Designing a minibinder against a CUB domain of human cubilin

The target, a cubilin CUB domain: CGGIFQAPSGEIHSPNYPSPYRSNTDCSWVIRVDRNHRVLLNFTDFDLEPQDSCIMAYDGLSSTMSRLARTCGREQLANPIVSSGNSLFLRFQSGPSRQNRGFRAQFRQA

The starting binder, 82 residues long: NKLRFKNSEEALEYLKKELPFLSEKTLEAMRKEMRKADESGETRQYIIAAAAGAAEMFLDGEISEEEFDRILREFQKIQERL

Computed backbone of the complex, before any changes:
Amino acid sequence: CGGIFQAPSGEIHSPNYPSPYRSNTDCSWVIRVDRNHRVLLNFTDFDLEPQDSCIMAYDGLSSTMSRLARTCGREQLANPIVSSGNSLFLRFQSGPSRQNRGFRAQFRQA
Amino acid sequence: NKLRFKNSEEALEYLKKELPFLSEKTLEAMRKEMRKADESGETRQYIIAAAAGAAEMFLDGEISEEEFDRILREFQKIQERL
Repeated sequence: CGGIFQAPSGEIHSPNYPSPYRSNTDCSWVIRVDRNHRVLLNFTDFDLEPQDSCIMAYDGLSSTMSRLARTCGREQLANPIVSSGNSLFLRFQSGPSRQNRGFRAQFRQA
Repeated sequence: NKLRFKNSEEALEYLKKELPFLSEKTLEAMRKEMRKADESGETRQYIIAAAAGAAEMFLDGEISEEEFDRILREFQKIQERL
């Protein structure tokens, strides 16, 4: 699960989406678009178990960068999430829950 | 058929062979991050961790943006074989 996405646009999703994601997973996505553009990330489906599974977005290449957004469940994410540069790092961590379908998101350069 | 790595050391040796342009310093940065992925054993996590090591090198000014982007392009190719 996860991966490196170096392209002007694309789609990412939780493992098994739209089937329920597995418990106790930790997936990461590195999204990088062309220089002088930003990453715009838009969630098109979002179904996480509250306080059990979380999505975190960071403004750059790793989780050590400034955090743009974090949600653990039914809270609506700010859509779209916009990076300041040409990279965005997304992390999904699941807990013991096995019933939620996870998320689907699309990214594009802007 | 599919590429699999048993541990971080096997993954690093593969990257060293496939990408001979990588410096020893870059490989060491990748090793540091890839060891964190040994706990999971998931092959794709080694490539993501190696990318984090390369990103550290780029952000510290040790490699150019052009070299970093080349590394990511090569890692995307490897991901397609996992």

The binder lays its third and fourth helices across cubilin's strands and neighbouring loops. Helix 3 runs from target C1 toward the loop bearing L61 and M65, while helix 4 covers target I4, Q6, R32 and R35. All structures and binding effects described here come from computation, not measurement. Each design is made from the best one so far, the parent sequence.

1. Q45→R + Q76→M replaces glutamines that hydrogen-bond to the target backbone at C1 and Q6, respectively. With this pair, the binder is predicted to bind more avidly, and it becomes the parent sequence. R45 only grazes target D26, M76 keeps the glutamine's packing against target I4 and Q6, and binder D69 and the R73 backbone gain hydrogen bonds to that Q6. Methionine plausibly suits the hydrophobic isoleucine, though either mutation could be responsible.

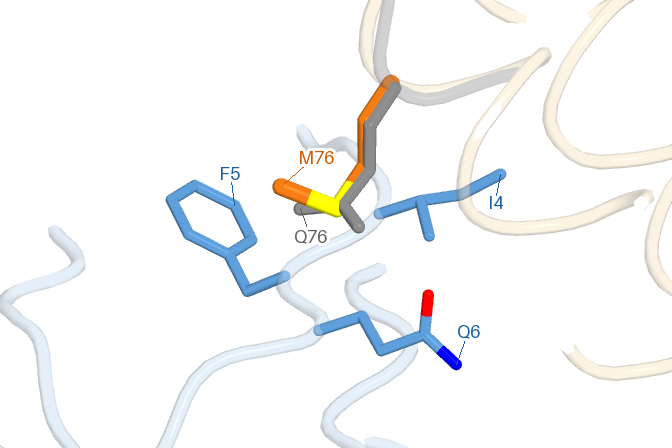
Q76→M beside target I4, F5 and Q6, with the old side chain gray, the new one orange and target residues blue. Throughout, dashed lines are the polar contacts of just the one model drawn; only those that persist from model to model count as bonds in the text.

2. I47→F + F68→Q changes an isoleucine that skims target I4 and a ring resting against target R32 and L61. The computed call is that binding is sharply down, so the parent stays. F47 remains peripheral. Q68 hydrogen-bonds to target R32 and still meets L61, but binder F58 loses that leucine. A polar amide may be a poor substitute for the ring's broad nonpolar face.

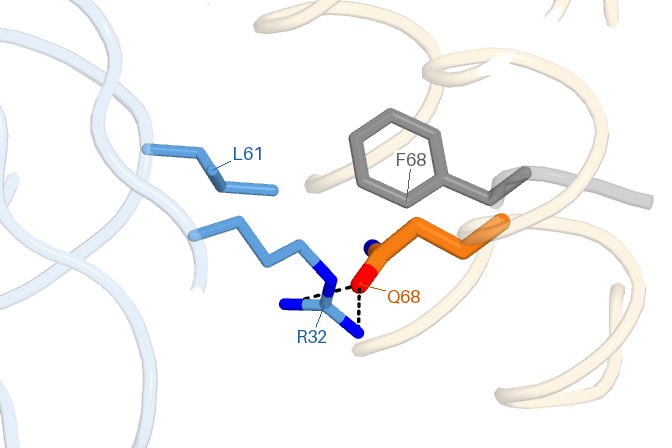
F68→Q with target R32 and L61.

3. F75→L removes an aromatic ring lying against target I4. The variant is modelled as roughly equivalent to the parent and is not kept. Leucine reaches the same isoleucine, suggesting that aromaticity is dispensable here.

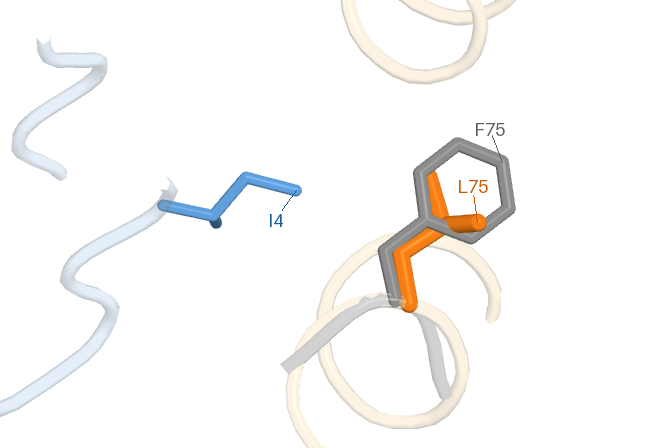
F75→L next to target I4.

4. A51→V + A55→L enlarges two helix 3 alanines that sit against target I4 and L61, respectively. Here the mutations greatly lower predicted binding and are discarded. The complex cannot be modelled reliably, so there are no new contacts to read. Probably at least one site is too tight for a larger side chain.

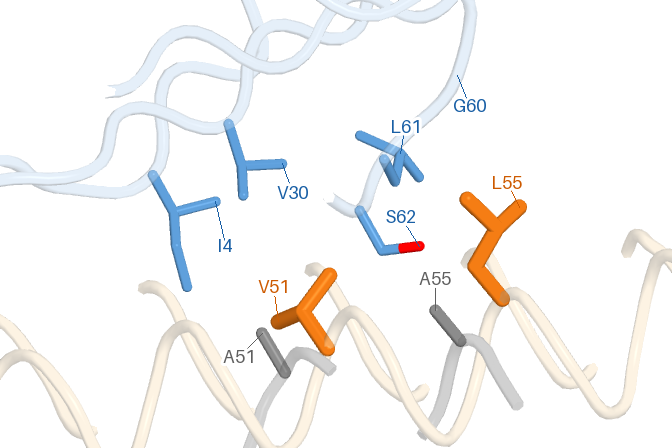
A51→V + A55→L among target I4, V30, G60, L61 and S62.

5. F75→V puts a short, branched residue in place of the ring on target I4. The calculations predict much weaker binding, and F75 stays. Valine still touches the isoleucine, but binder L72 loses it, and binder E65 loses its salt bridge to target R35. Since leucine is tolerated, valine's shorter reach or poorer helix propensity is the likely cost.

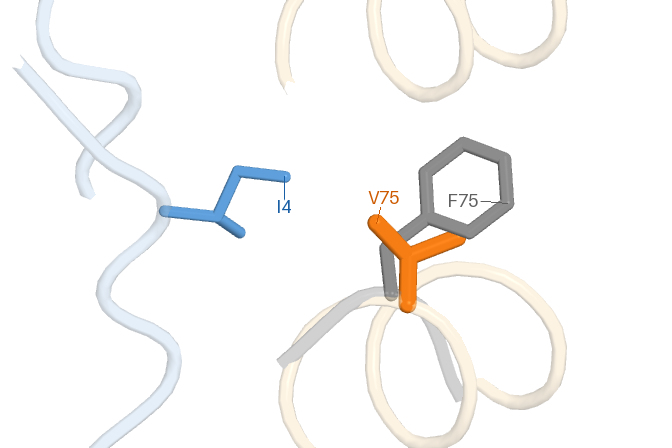
F75→V next to target I4.

6. A55→M + D69→V alters the alanine against target L61 and the aspartate that bonds to target Q6 and R32. Where both changes are made, predicted affinity falls steeply, and neither is kept. Again no dependable binding geometry emerges. Crowding at position 55 would fit design 4, but losing the carboxylate could matter as much.

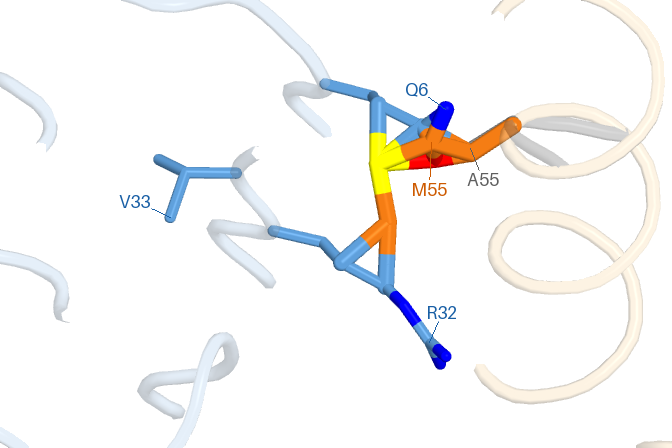
A55→M, with the old binder laid onto the new pose, and target Q6, R32 and V33.

7. A52→V + F58→L changes an alanine with no consistent target contact and a ring that leans on target L61. With these, the binder is expected to hold cubilin more tightly, and both enter the parent sequence. V52 now packs against target S62, while L58 only brushes target R32 and L61. Valine may fill spare room beside the loop, although its contribution is not isolated.

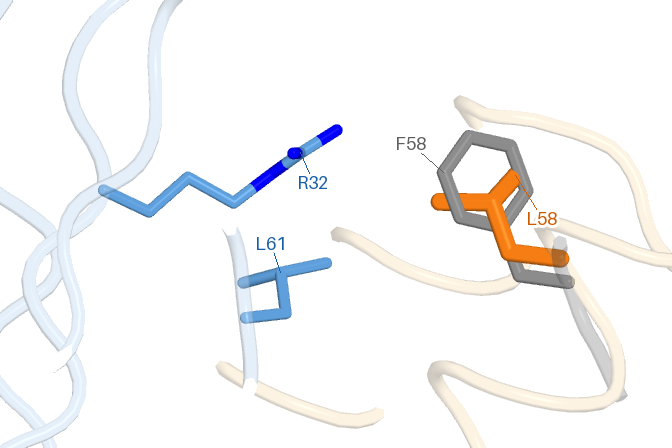
F58→L with target R32 and L61.

8. V52→A + M76→Q restores two starting residues, replacing the valine on target S62 and the methionine on target I4 and Q6. The prediction has binding far down, so the parent stands. A52 loses the loop contact. Q76 regains its backbone hydrogen bond to target Q6, but binder D69 and R73 each lose a bond to that residue. This suggests that V52, M76 or both contribute to the earlier gains.

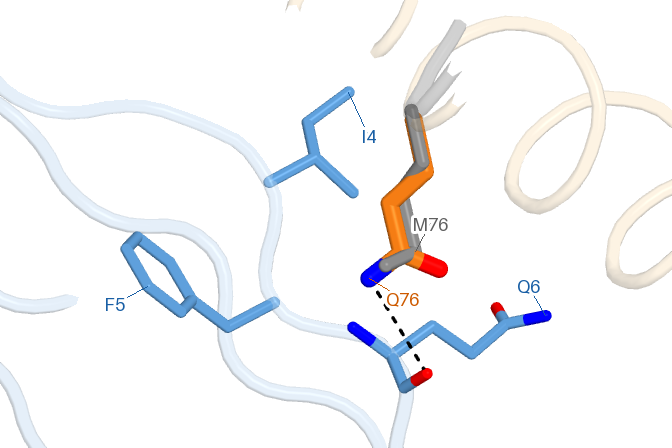
M76→Q beside target I4, F5 and Q6.

9. R73→Y + M76→N changes an arginine whose backbone bonds to target Q6, along with the methionine covering target I4 and Q6. The variant is modelled as a poorer binder and is dropped. Y73 preserves the backbone bond, but N76 scarcely reaches the strand, and binder D69 and L72 each lose a contact with target Q6. Asparagine may be too short and polar for this patch.

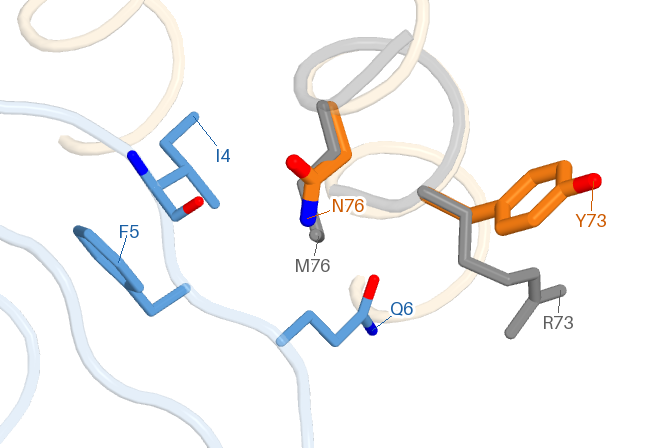
R73→Y + M76→N along target I4, F5 and Q6.

10. R45→Y + M76→N replaces the same methionine and the arginine that now rests on target D26. Here computed binding drops heavily, leaving the parent in place. Y45 merely grazes target S28, N76 packs only against target I4, and binder Q79 loses its hydrogen bond to that residue's backbone. Removing a positive charge near the target's aspartate may compound the cost of asparagine.

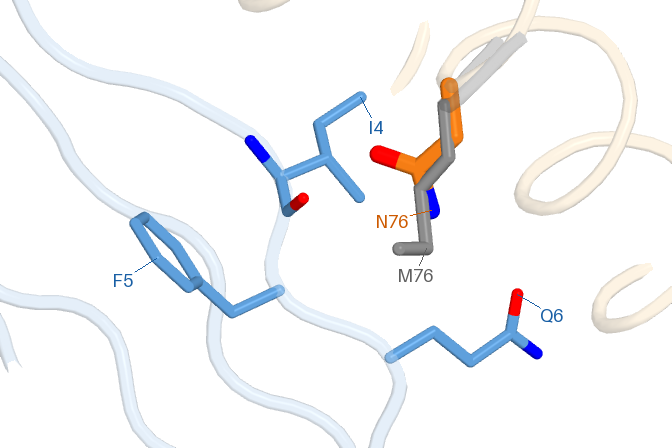
M76→N beside target I4, F5 and Q6.

11. R44→D reverses the charge of a helix 3 residue lying over target C1 and G2. The calculations predict essentially unchanged binding, and R44 stays. D44 hydrogen-bonds to the target's C1 backbone, while binder I48 loses target G2 and S28. Charge seems to matter little at this position.

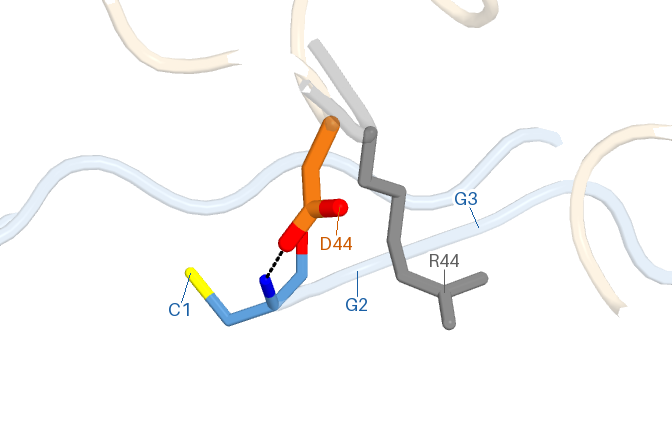
R44→D with target C1, G2 and G3.

12. R45→K + D69→E conserves both charges, one against target D26 and the other among target Q6 and R32. Where these swaps are made, predicted affinity is preserved, and the parent is retained. K45 stays on target D26 and bonds to its backbone. E69 forms a salt bridge with target R35 instead of R32, keeping its own backbone bond to target Q6. Charge may count for more than exact shape at these sites.

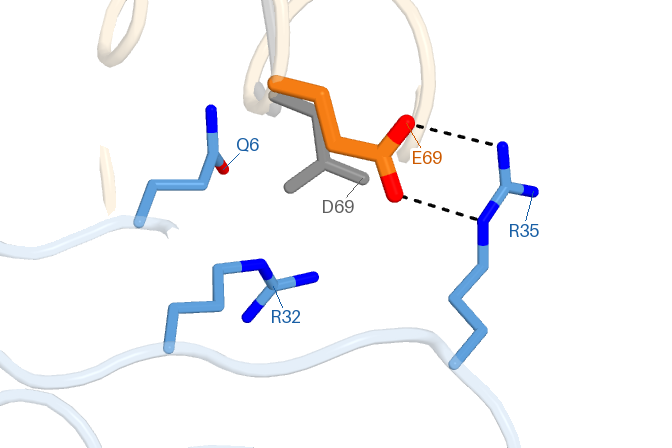
D69→E with target Q6, R32 and R35.

13. R44→L puts a hydrophobic residue in place of the arginine over target C1 and G2. With it, the binder is predicted to bind slightly more avidly, and L44 joins the parent sequence. Leucine lies against target C1 and G3, and binder Q79 also picks up G3. Because that second contact appears with D44 too, leucine's own nonpolar packing is the likelier source of the small gain.

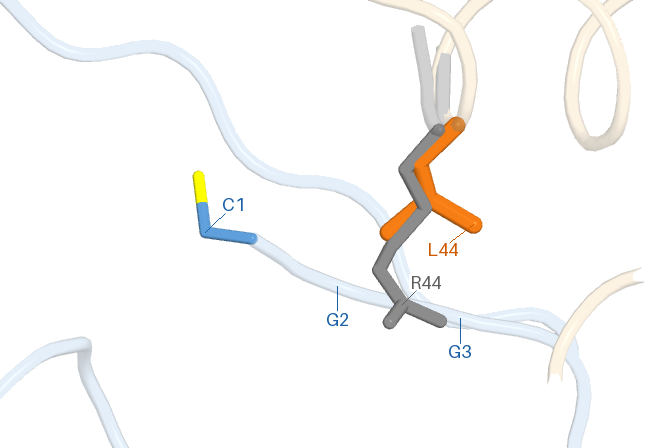
R44→L with target C1, G2 and G3.

14. E56→H changes a helix 3 glutamate at the fringe of target S62 and T64. The computed call is that binding is flat, so E56 remains. Histidine touches the same residues just as lightly, which probably explains the indifference.

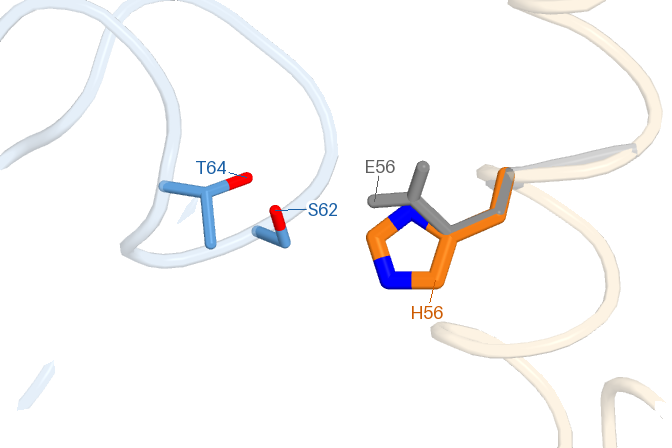
E56→H near target S62 and T64.

15. L44→Y + Q79→M replaces the leucine on target C1 and G3 and a glutamine that lies on target G3 and I4, bonding to the latter's backbone. The variant is modelled as a severely compromised binder and is set aside. Y44 contacts target C1 and bonds to its backbone, but M79 hardly engages the strand. Methionine cannot replace the amide's hydrogen bond, a likely cost, though the tyrosine may share the blame.

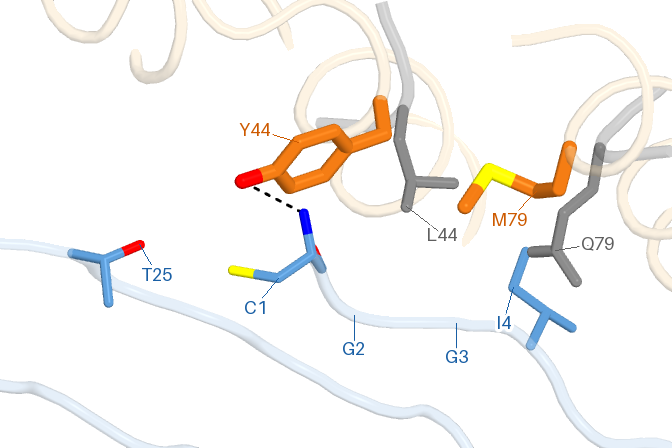
L44→Y + Q79→M around target C1, G2, G3, I4 and T25.

16. V52→S + D69→Y changes the valine on target S62 and the aspartate that now engages target Q6, R32 and R35. Here predicted binding is greatly reduced, and the parent stays. S52 only skims the target loop. Y69 packs against target Q6 and keeps its backbone bond there, but the salt bridges are gone. Lost charge pairing and lost loop packing could both contribute.

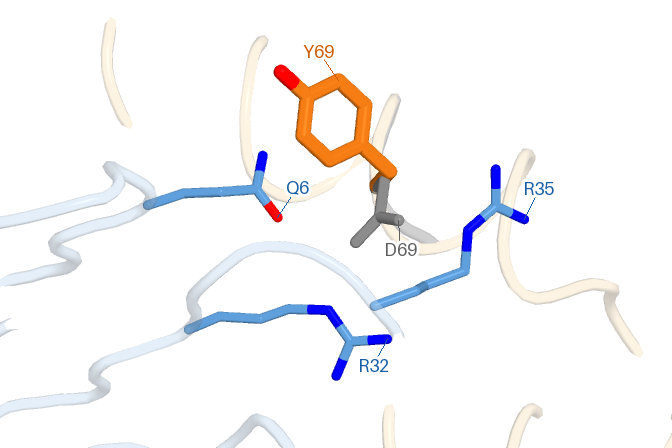
D69→Y with target Q6, R32 and R35.

The best overall is design 13, which carries R44→L + Q45→R + A52→V + F58→L + Q76→M. It is predicted to bind far better than the starting binder, with a confidently modelled interface.

Its sequence: NKLRFKNSEEALEYLKKELPFLSEKTLEAMRKEMRKADESGETLRYIIAAAVGAAEMLLDGEISEEEFDRILREFMKIQERL

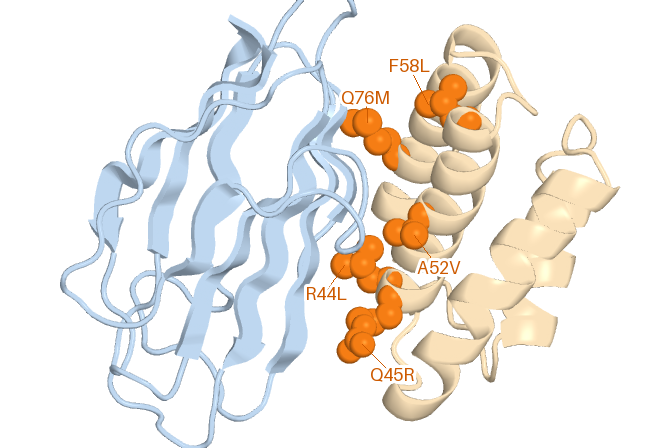
The final complex, with cubilin pale blue, the binder pale orange and side chains that differ from the start as orange spheres.

Against this target, the predictions favor hydrophobic packing bordered by specific polar contacts. On helix 4, L72, F75 and M76 cover target I4, with leucine also acceptable at 75, and F68 spans target R32 and L61. Acidic residues at binder positions 65 and 69 meet target R32 and R35, while binder Q79 hydrogen-bonds to the strand backbone. On helix 3, L44 and I48 cover the area around target G3, and V52, A55 and L59 meet target S62, L61 and M65. Either arginine or lysine serves at binder position 45.

The clearest thing to avoid in the binder is valine at 75. On the evidence of paired mutations only, the predictions also disfavor added bulk at 51 and 55, polar replacements at 52, 68 and 76, and loss of the acid at 69 or the amide at 79.